Scientist: The target is a DUF1642 domain-containing protein from Bacilli: MNKEMISEELLKDYYEIFSDSAKIKDFSSYYKALVQIIKKYPLEFNNEVRDEWGLNELIIIDENEYIVDKPDLCLSMERKRLVRKYEDIDTLAMAIRDTLWDMVTIYSGKNCPLTPNDELRYIKIVYKDSSNKILLECAECGWTEDIDGDEYTGPIGKVFPVREGEVEKYIK

The starting binder is a nanobody, numbered sequentially along its chain rather than by an antibody scheme: QVQLQESGGGLVQAGGSLRLSCVASGRFANVDNIVWFRQAPGKERKFVAAIVGEYITFAESVKGRFTISRDNAKNTVHLQMNSLKPEDTAVYYCHSLNSITRDYYWGKGTQVTVSS

Predicted starting complex, target first:
């Protein structure tokens, strides 16, 4: 039963972003193109889909406030995205979410204690009272600690990327 | 979407063994990354063991006594607990950052009680 079909037109536009014939060469251009896919297909990327996969927060960021400090990451992301097949809008939405996250991730320089080859990234969690907390997270295993290095096992909920200005004091 | 469920807890005498299971179910369920925590009464939740891809890690207090394994065909991780001590008494939780949904999941826990 296929309730969340992806139109052929949507798929064609999405794959074209990453094709060898595309003129897109930097993160800003990829970010803008992916945001435009979401905006161009509002029936597929409806409110439920965007909310479920955290797209609303990712498509409104100011790219000038976020650090992208890995010059060759863009090419790696292109290759990863081109080899996937998408059965429905959820799997495509997740792929776009992951791609957008890769573009805005700020790494801490500290390695994960469970998977030592992986670097912890900064994340923000927002509580119901609108207060927030900055944590370090391993994107591979979910190990989470506070800025001071103490293991964090409290509620996480939705995870948000951090802006450069939010972690500037910790990067020293 | 993904649910984690622990099983295999119970009452055992010191020196005994228990085998816990964590089963992942639902759309996009997998056991690529499973971390076990435990929480004794009145204490904070503490790391016990993890299996993350090919990496296996144990808390110092359980090294040599506990082992961990994965059965991908059944979406299950097993925590084998040997040479149990009264200080191992706790509710044991499995926890995962799911590699597909990128969401965090907790099981409801299973009680392990080790009597002297």
């Amino acid at each position: 039963m296929n309730k969340e079909m992806i139109s052929e037109e949507l798929l064609k536009d999405y794959y074209e972003i990453f094709s060898d014939s595309a003129k897109i060469k930097d993160f800003s251009s990829y970010y803008k193109a992916l945001v435009q896919i979401i905006k161009k297909y509002p029936l597929e990327f409806n409110n439920e889909v965007r909310d479920e996969w955290g797209l609303n927060e990712l498509i409104i960021i100011d790219e000038n406030e976020y650090i992208v400090d890995k010059p060759d990451l863009c090419l790696s992301m292109e290759r990863k995205r081109l080899v996937r097949k998408y059965e429905d809008i959820d799997t495509l939405a997740m792929a776009i979410r992951d791609t957008l996250w890769d573009m805005v991730t700020i790494y801490s320089g500290k390695n994960c204690p469970l998977t030592p080859n992986d670097e912890l990234r900064y994340i923000k969690i927002v509580y119901k009272d609108s207060s927030n907390k900055i944590l370090l997270e391993c994107a591979e295993c979910g190990w989470t600690e506070d800025i001071d290095g103490d293991e964090y096992t409290g509620p996480i909920g939705k995870v948000f990327p951090v802006r450069e200005g939010e972690v500037e004091k910790y990067i020293k | 979407q993904v649910q984690l469920q622990e099983s295999g807890g119970g009452l055992v005498q010191a020196g005994g063994s228990l085998r816990l299971s964590c089963v992942a179910s639902g759309r996009f369920a997998n056991v690529d990354n499973i971390v076990w925590f435990r929480q004794a009464p009145g204490k904070e939740r503490k790391f016990v063991a993890a299996i993350v891809g090919e990496y296996i890690t144990f808390a110092e207090s359980v090294k040599g006594r506990f082992t961990i394994s994965r059965d991908n065909a059944k979406n299950t991780v097993h925590l084998q607990m040997n040479s149990l001590k009264p200080e191992d008494t706790a509710v044991y939780y499995c926890h995962s950052l799911n590699s597909i949904t990128r969401d965090y999941y907790w099981g409801k826990g299973t009680q392990v009680t080790v009597s002297s």

How does it sit?

Colleague: All structures and binding outcomes here come from computation, not measurement. In the binder's CDR1, R27 forms salt bridges with target D88 and D90, while F28 rests on target W53 and M94. CDR2 and framework F47 cover the target's L114 to N117 loop. CDR3 stretches from the helical residues W53, M94 and R97 across target E137 to G142.

Scientist: What does R102Y do in CDR3?

Colleague: It is far inferior to the starting design by the score. Binder R102 lies against target R97 and hydrogen-bonds to the backbone of A139. With tyrosine, the nanobody has no reliable predicted placement. A rigid ring may fit poorly where a flexible chain can bend, so the starting design remains our template.

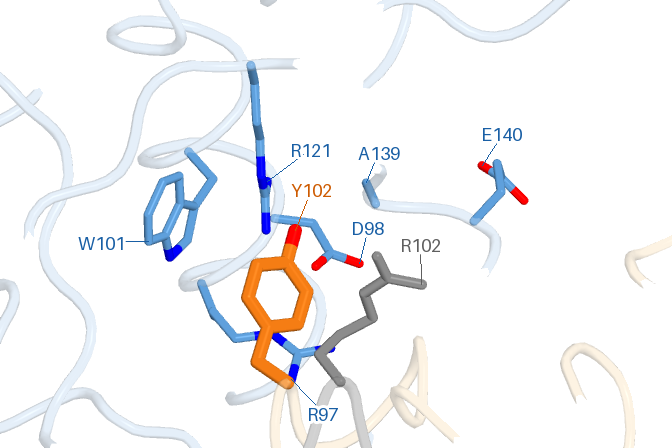
R102Y is shown near target R97, D98, A139 and E140, with the old side chain gray, the new one orange and target residues blue. These views use one predicted model apiece and draw its polar contacts as dashes; the discussion ignores those that don't recur across predictions.

Scientist: And T57N+Y104R?

Colleague: That design is superior by the score and becomes the template. In CDR3, Y104 hydrogen-bonds to target E137; arginine makes this a salt bridge, adds hydrogen bonds to T144 and the G142 backbone, and still lies against I156. In CDR2, N57 stays against target L114 but lacks threonine's backbone hydrogen bond in this model. Charge pairing is a plausible benefit, but the substitutions arrive together, so neither can take the credit.

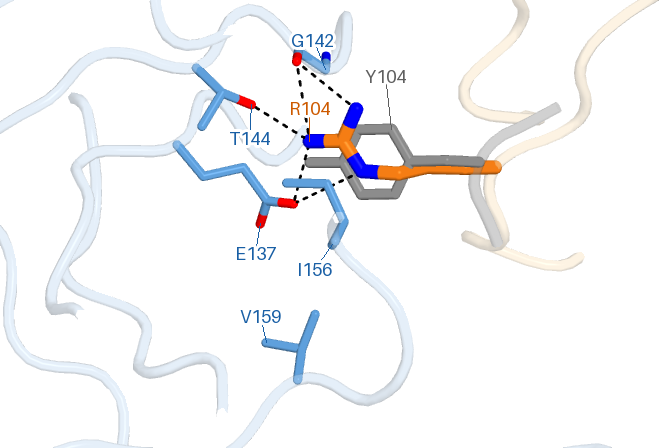
Y104R is shown with target E137, G142, T144, I156 and V159.

Scientist: What about R104W next?

Colleague: It is expected to hurt badly. Tryptophan only grazes target I125, E137, G142 and T144, giving up arginine's salt bridge and hydrogen bonds. Binder F47 also loses contact with target W143. This site seems to reward polar partners more than bulk, and R104 stays.

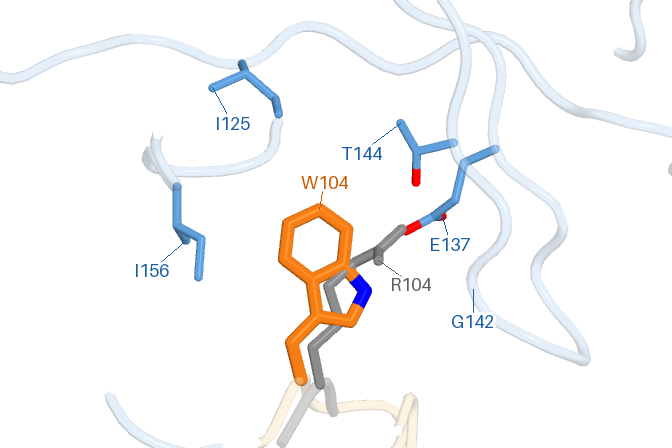
R104W appears among target I125, E137, G142, T144 and I156.

Scientist: How does F28I+L97P fare?

Colleague: It is far inferior to the template by the score. In the template, binder F28 rests on target T91 and M94, and binder L97 covers A139, C141 and G142. The new design yields no trustworthy pose. Isoleucine removes an aromatic face and proline constrains the CDR3 backbone, but either or both could be responsible.

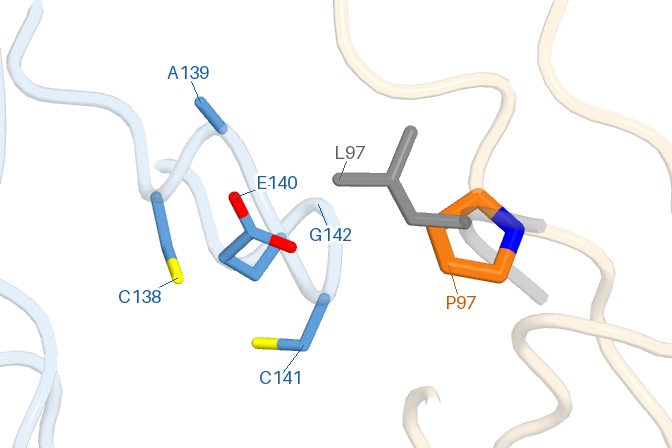
L97P is shown beside target C138, A139, E140, C141 and G142.

Scientist: What happens with V35M?

Colleague: It is expected to help, and it joins the template. Binder V35, in CDR1, hardly reaches target L114 and C141, whereas methionine settles against G142. Glycine has no side chain, so a longer, flexible, nonpolar partner can probably fill space that valine leaves open.

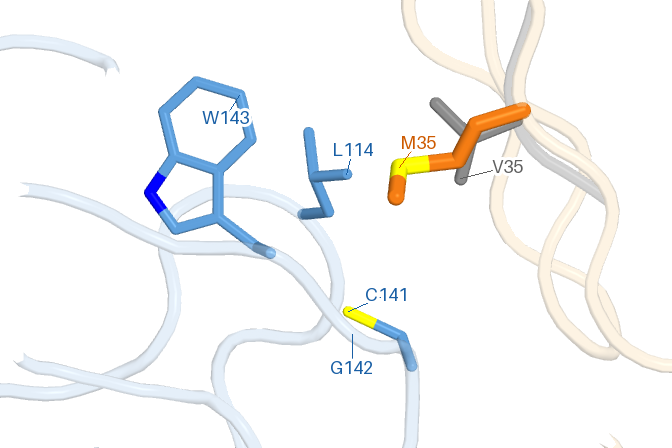
V35M is shown with target L114, C141, G142 and W143.

Scientist: And N57M, in CDR2?

Colleague: That is inferior by the score, so N57 stays. In the current template's model, asparagine both touches target L114 and hydrogen-bonds to its backbone. Methionine keeps only the packing. Binder Y55 also loses its hydrogen bond to target N117, and binder R102 a salt bridge to E140. A small polar group seems better suited to this exposed backbone.

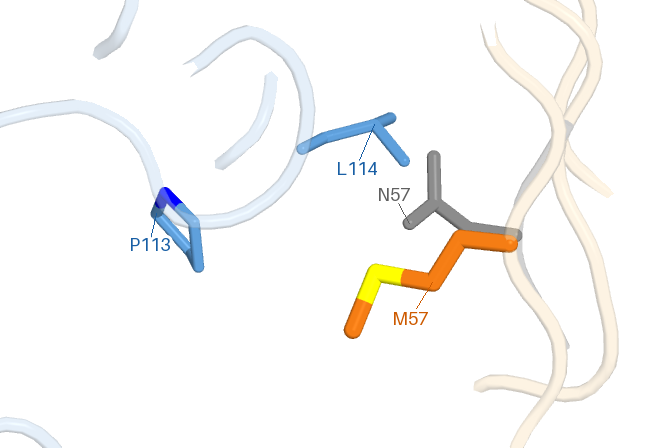
N57M is drawn next to target P113 and L114.

Scientist: What does T101L do?

Colleague: It is expected to hurt. Like threonine, leucine at this CDR3 position leans on target W53 and keeps a backbone hydrogen bond with target R97. The losses are distant: framework F37 and R45 both let go of target T153. The larger side chain may nudge the whole nanobody, though the local contacts don't explain the result.

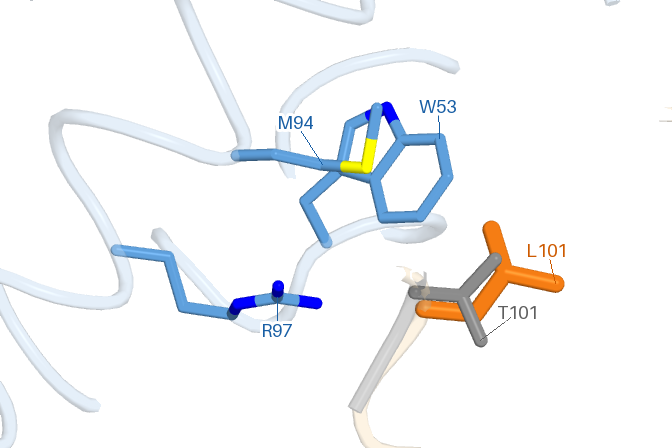
T101L is shown with target W53, M94 and R97.

Scientist: How about R27Y+M35Y?

Colleague: By the score it is far inferior, and the nanobody shifts on the target. Y27 finds no stable partner, where arginine pairs with target D88 and D90. Y35 merely brushes C141, where methionine sits on G142. Binder F28, R45 and F47 lose their contacts with target M94, T153 and W143, respectively. Lost charge pairing and an ill-fitting ring are both plausible causes, and this design cannot separate them.

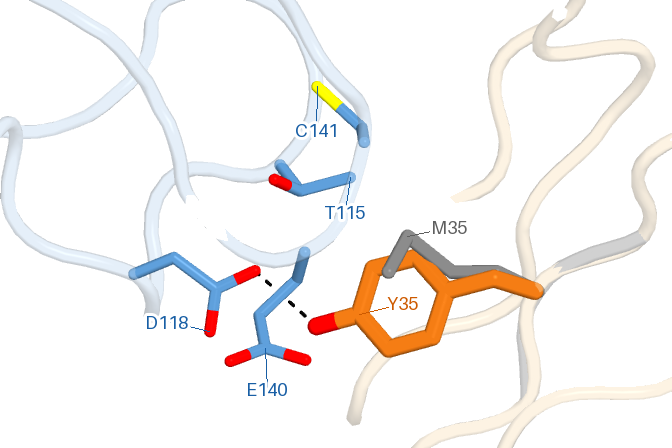
M35Y is shown near target T115, D118, E140 and C141, with the old binder overlaid on the new pose.

Scientist: And T101W?

Colleague: It is expected to hurt a great deal. Tryptophan keeps the backbone bond with target R97 but lies on M94 instead of W53. Binder E44 replaces F37 and R45 at target T153, binder L97 leaves A139, and binder R102 comes close to the similarly charged target R121. The ring apparently needs more room than the template allows, so T101 is retained.

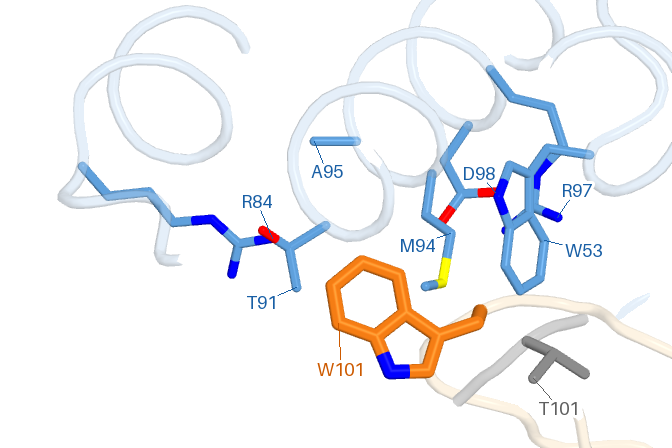
T101W appears among target W53, R84, T91, M94, A95, R97 and D98.

Scientist: What comes of D103N?

Colleague: It is superior by the score and gives us a new template. Binder D103, in CDR3, has a salt bridge with target R97. Asparagine holds that arginine through a hydrogen bond instead, while also bonding to the E52 backbone and resting on W53. An amide can donate as well as accept hydrogen bonds, and shedding a negative charge near target E52 may help too.

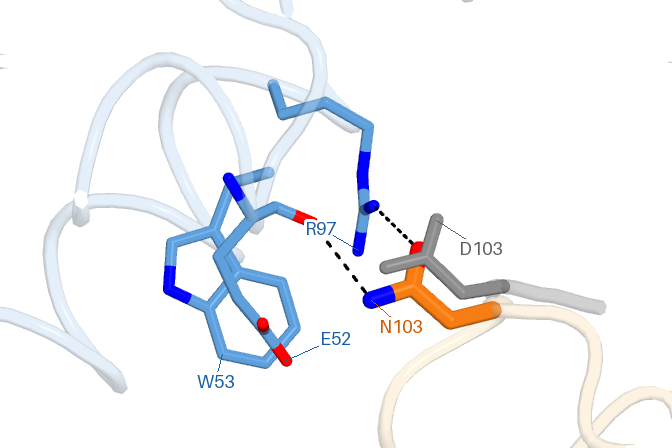
D103N is shown with target E52, W53 and R97.

Scientist: What about Y55N?

Colleague: The score is essentially unchanged, and the template keeps tyrosine. Binder Y55 lies over target T115 and P116 and hydrogen-bonds to N117; asparagine retains only T115. Elsewhere, binder M35 loses target L114, while binder R27 gains a salt bridge to E87. Either these changes offset each other, or the ring contributes less than its contacts suggest.

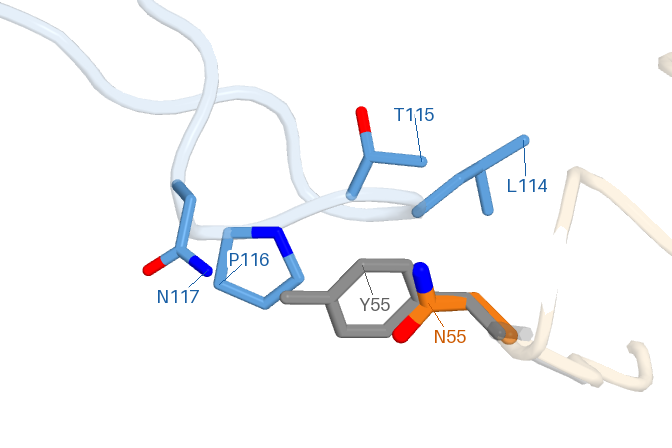
Y55N is drawn beside target L114, T115, P116 and N117.

Scientist: And M35D?

Colleague: That design is far inferior by the score. In the present template, methionine nestles among target L114, C141, G142 and W143. With aspartate, no dependable binding arrangement is predicted. A short, charged side chain would probably be stripped of water in this largely nonpolar pocket without finding a partner.

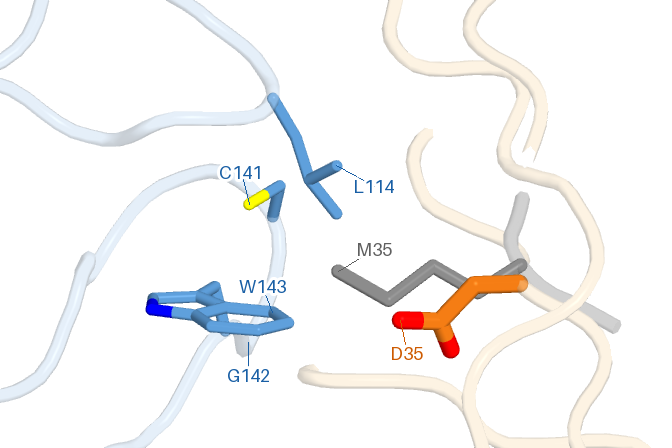
M35D is shown amid target L114, C141, G142 and W143.

Scientist: How does R102N compare?

Colleague: It is about level with the template by the score and is not carried forward. By now binder R102 only skims target R97, D98 and E140. Asparagine makes a hydrogen bond to D98, and binder R27 picks up target E87. Arginine thus looks dispensable here, which hints that tyrosine's trouble is its shape, although that comparison uses an earlier template.

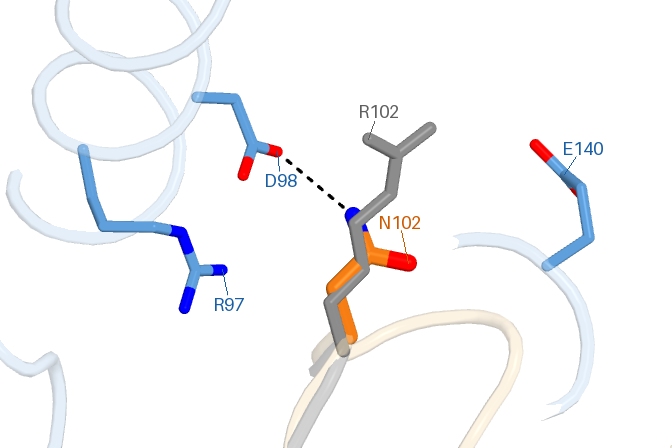
R102N is shown near target R97, D98 and E140.

Scientist: What does T101P do?

Colleague: It is expected to hurt severely. The backbone bond with target R97 survives, but threonine's contact with W53 disappears. Binder F28 now touches W53 and binder Y105 bonds to target E52, without making up the difference. Proline may distort CDR3. Since leucine, tryptophan and proline all keep that backbone bond, it evidently isn't enough by itself.

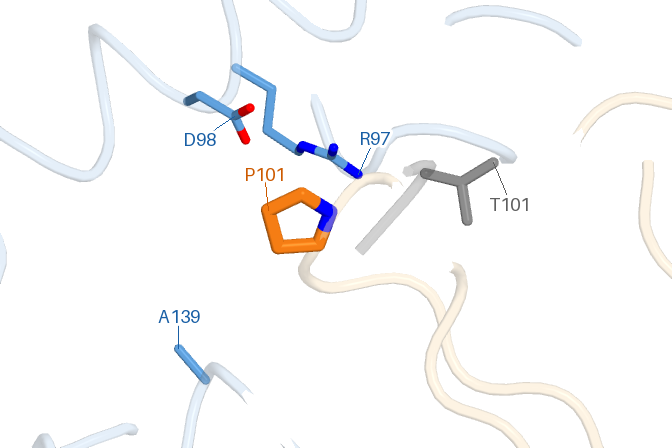
T101P is shown with target R97, D98 and A139, the old binder superimposed on the new pose.

Scientist: And L97R on the binder?

Colleague: It makes no real difference to the score, so leucine stays. Leucine covers target A139 through G142. Arginine's long stem preserves most of that packing, and its tip forms a salt bridge with E137 but also approaches the positive target R121. Attraction and repulsion may roughly cancel.

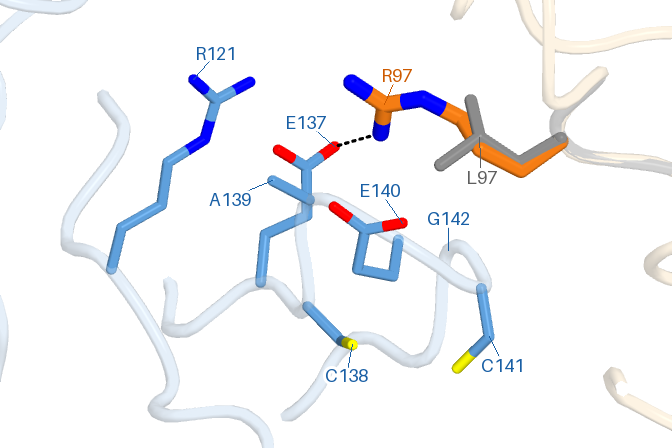
L97R is drawn with target R121, E137, C138, A139, E140, C141 and G142.

Scientist: Which design is best overall?

Colleague: The one carrying V35M+T57N+D103N+Y104R. It is far superior to the start by the score, with a confidently predicted interface. Its sequence is: QVQLQESGGGLVQAGGSLRLSCVASGRFANVDNIMWFRQAPGKERKFVAAIVGEYINFAESVKGRFTISRDNAKNTVHLQMNSLKPEDTAVYYCHSLNSITRNRYWGKGTQVTVSS

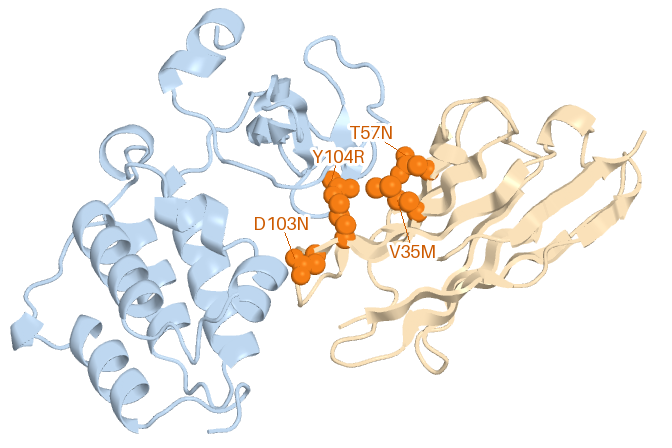
The final complex is shown with the target pale blue, the binder pale orange and side chains that differ from the start as orange spheres.

Scientist: So what does this target want from a binder?

Colleague: The predictions favor a nonpolar center with well-matched polar groups around it. Binder position 35 suits a flexible, hydrophobic methionine among target L114, C141, G142 and W143, flanked by binder F47 and L97. Position 104 suits arginine, reaching target E137, G142 and T144. At target W53 and R97, the preference is for a compact threonine at binder 101 and a neutral amide at 103. Position 57 favors a small polar residue by the target's L114 backbone.

Binder R27, facing target D88 and D90, and F28, on M94, are sensible to keep, though neither is changed alone. There is latitude for asparagine at binder 55 or 102 and arginine at 97. The predictions argue against a negative charge at 35, bulk or proline at 101, tyrosine at 102, tryptophan at 104 and methionine at 57.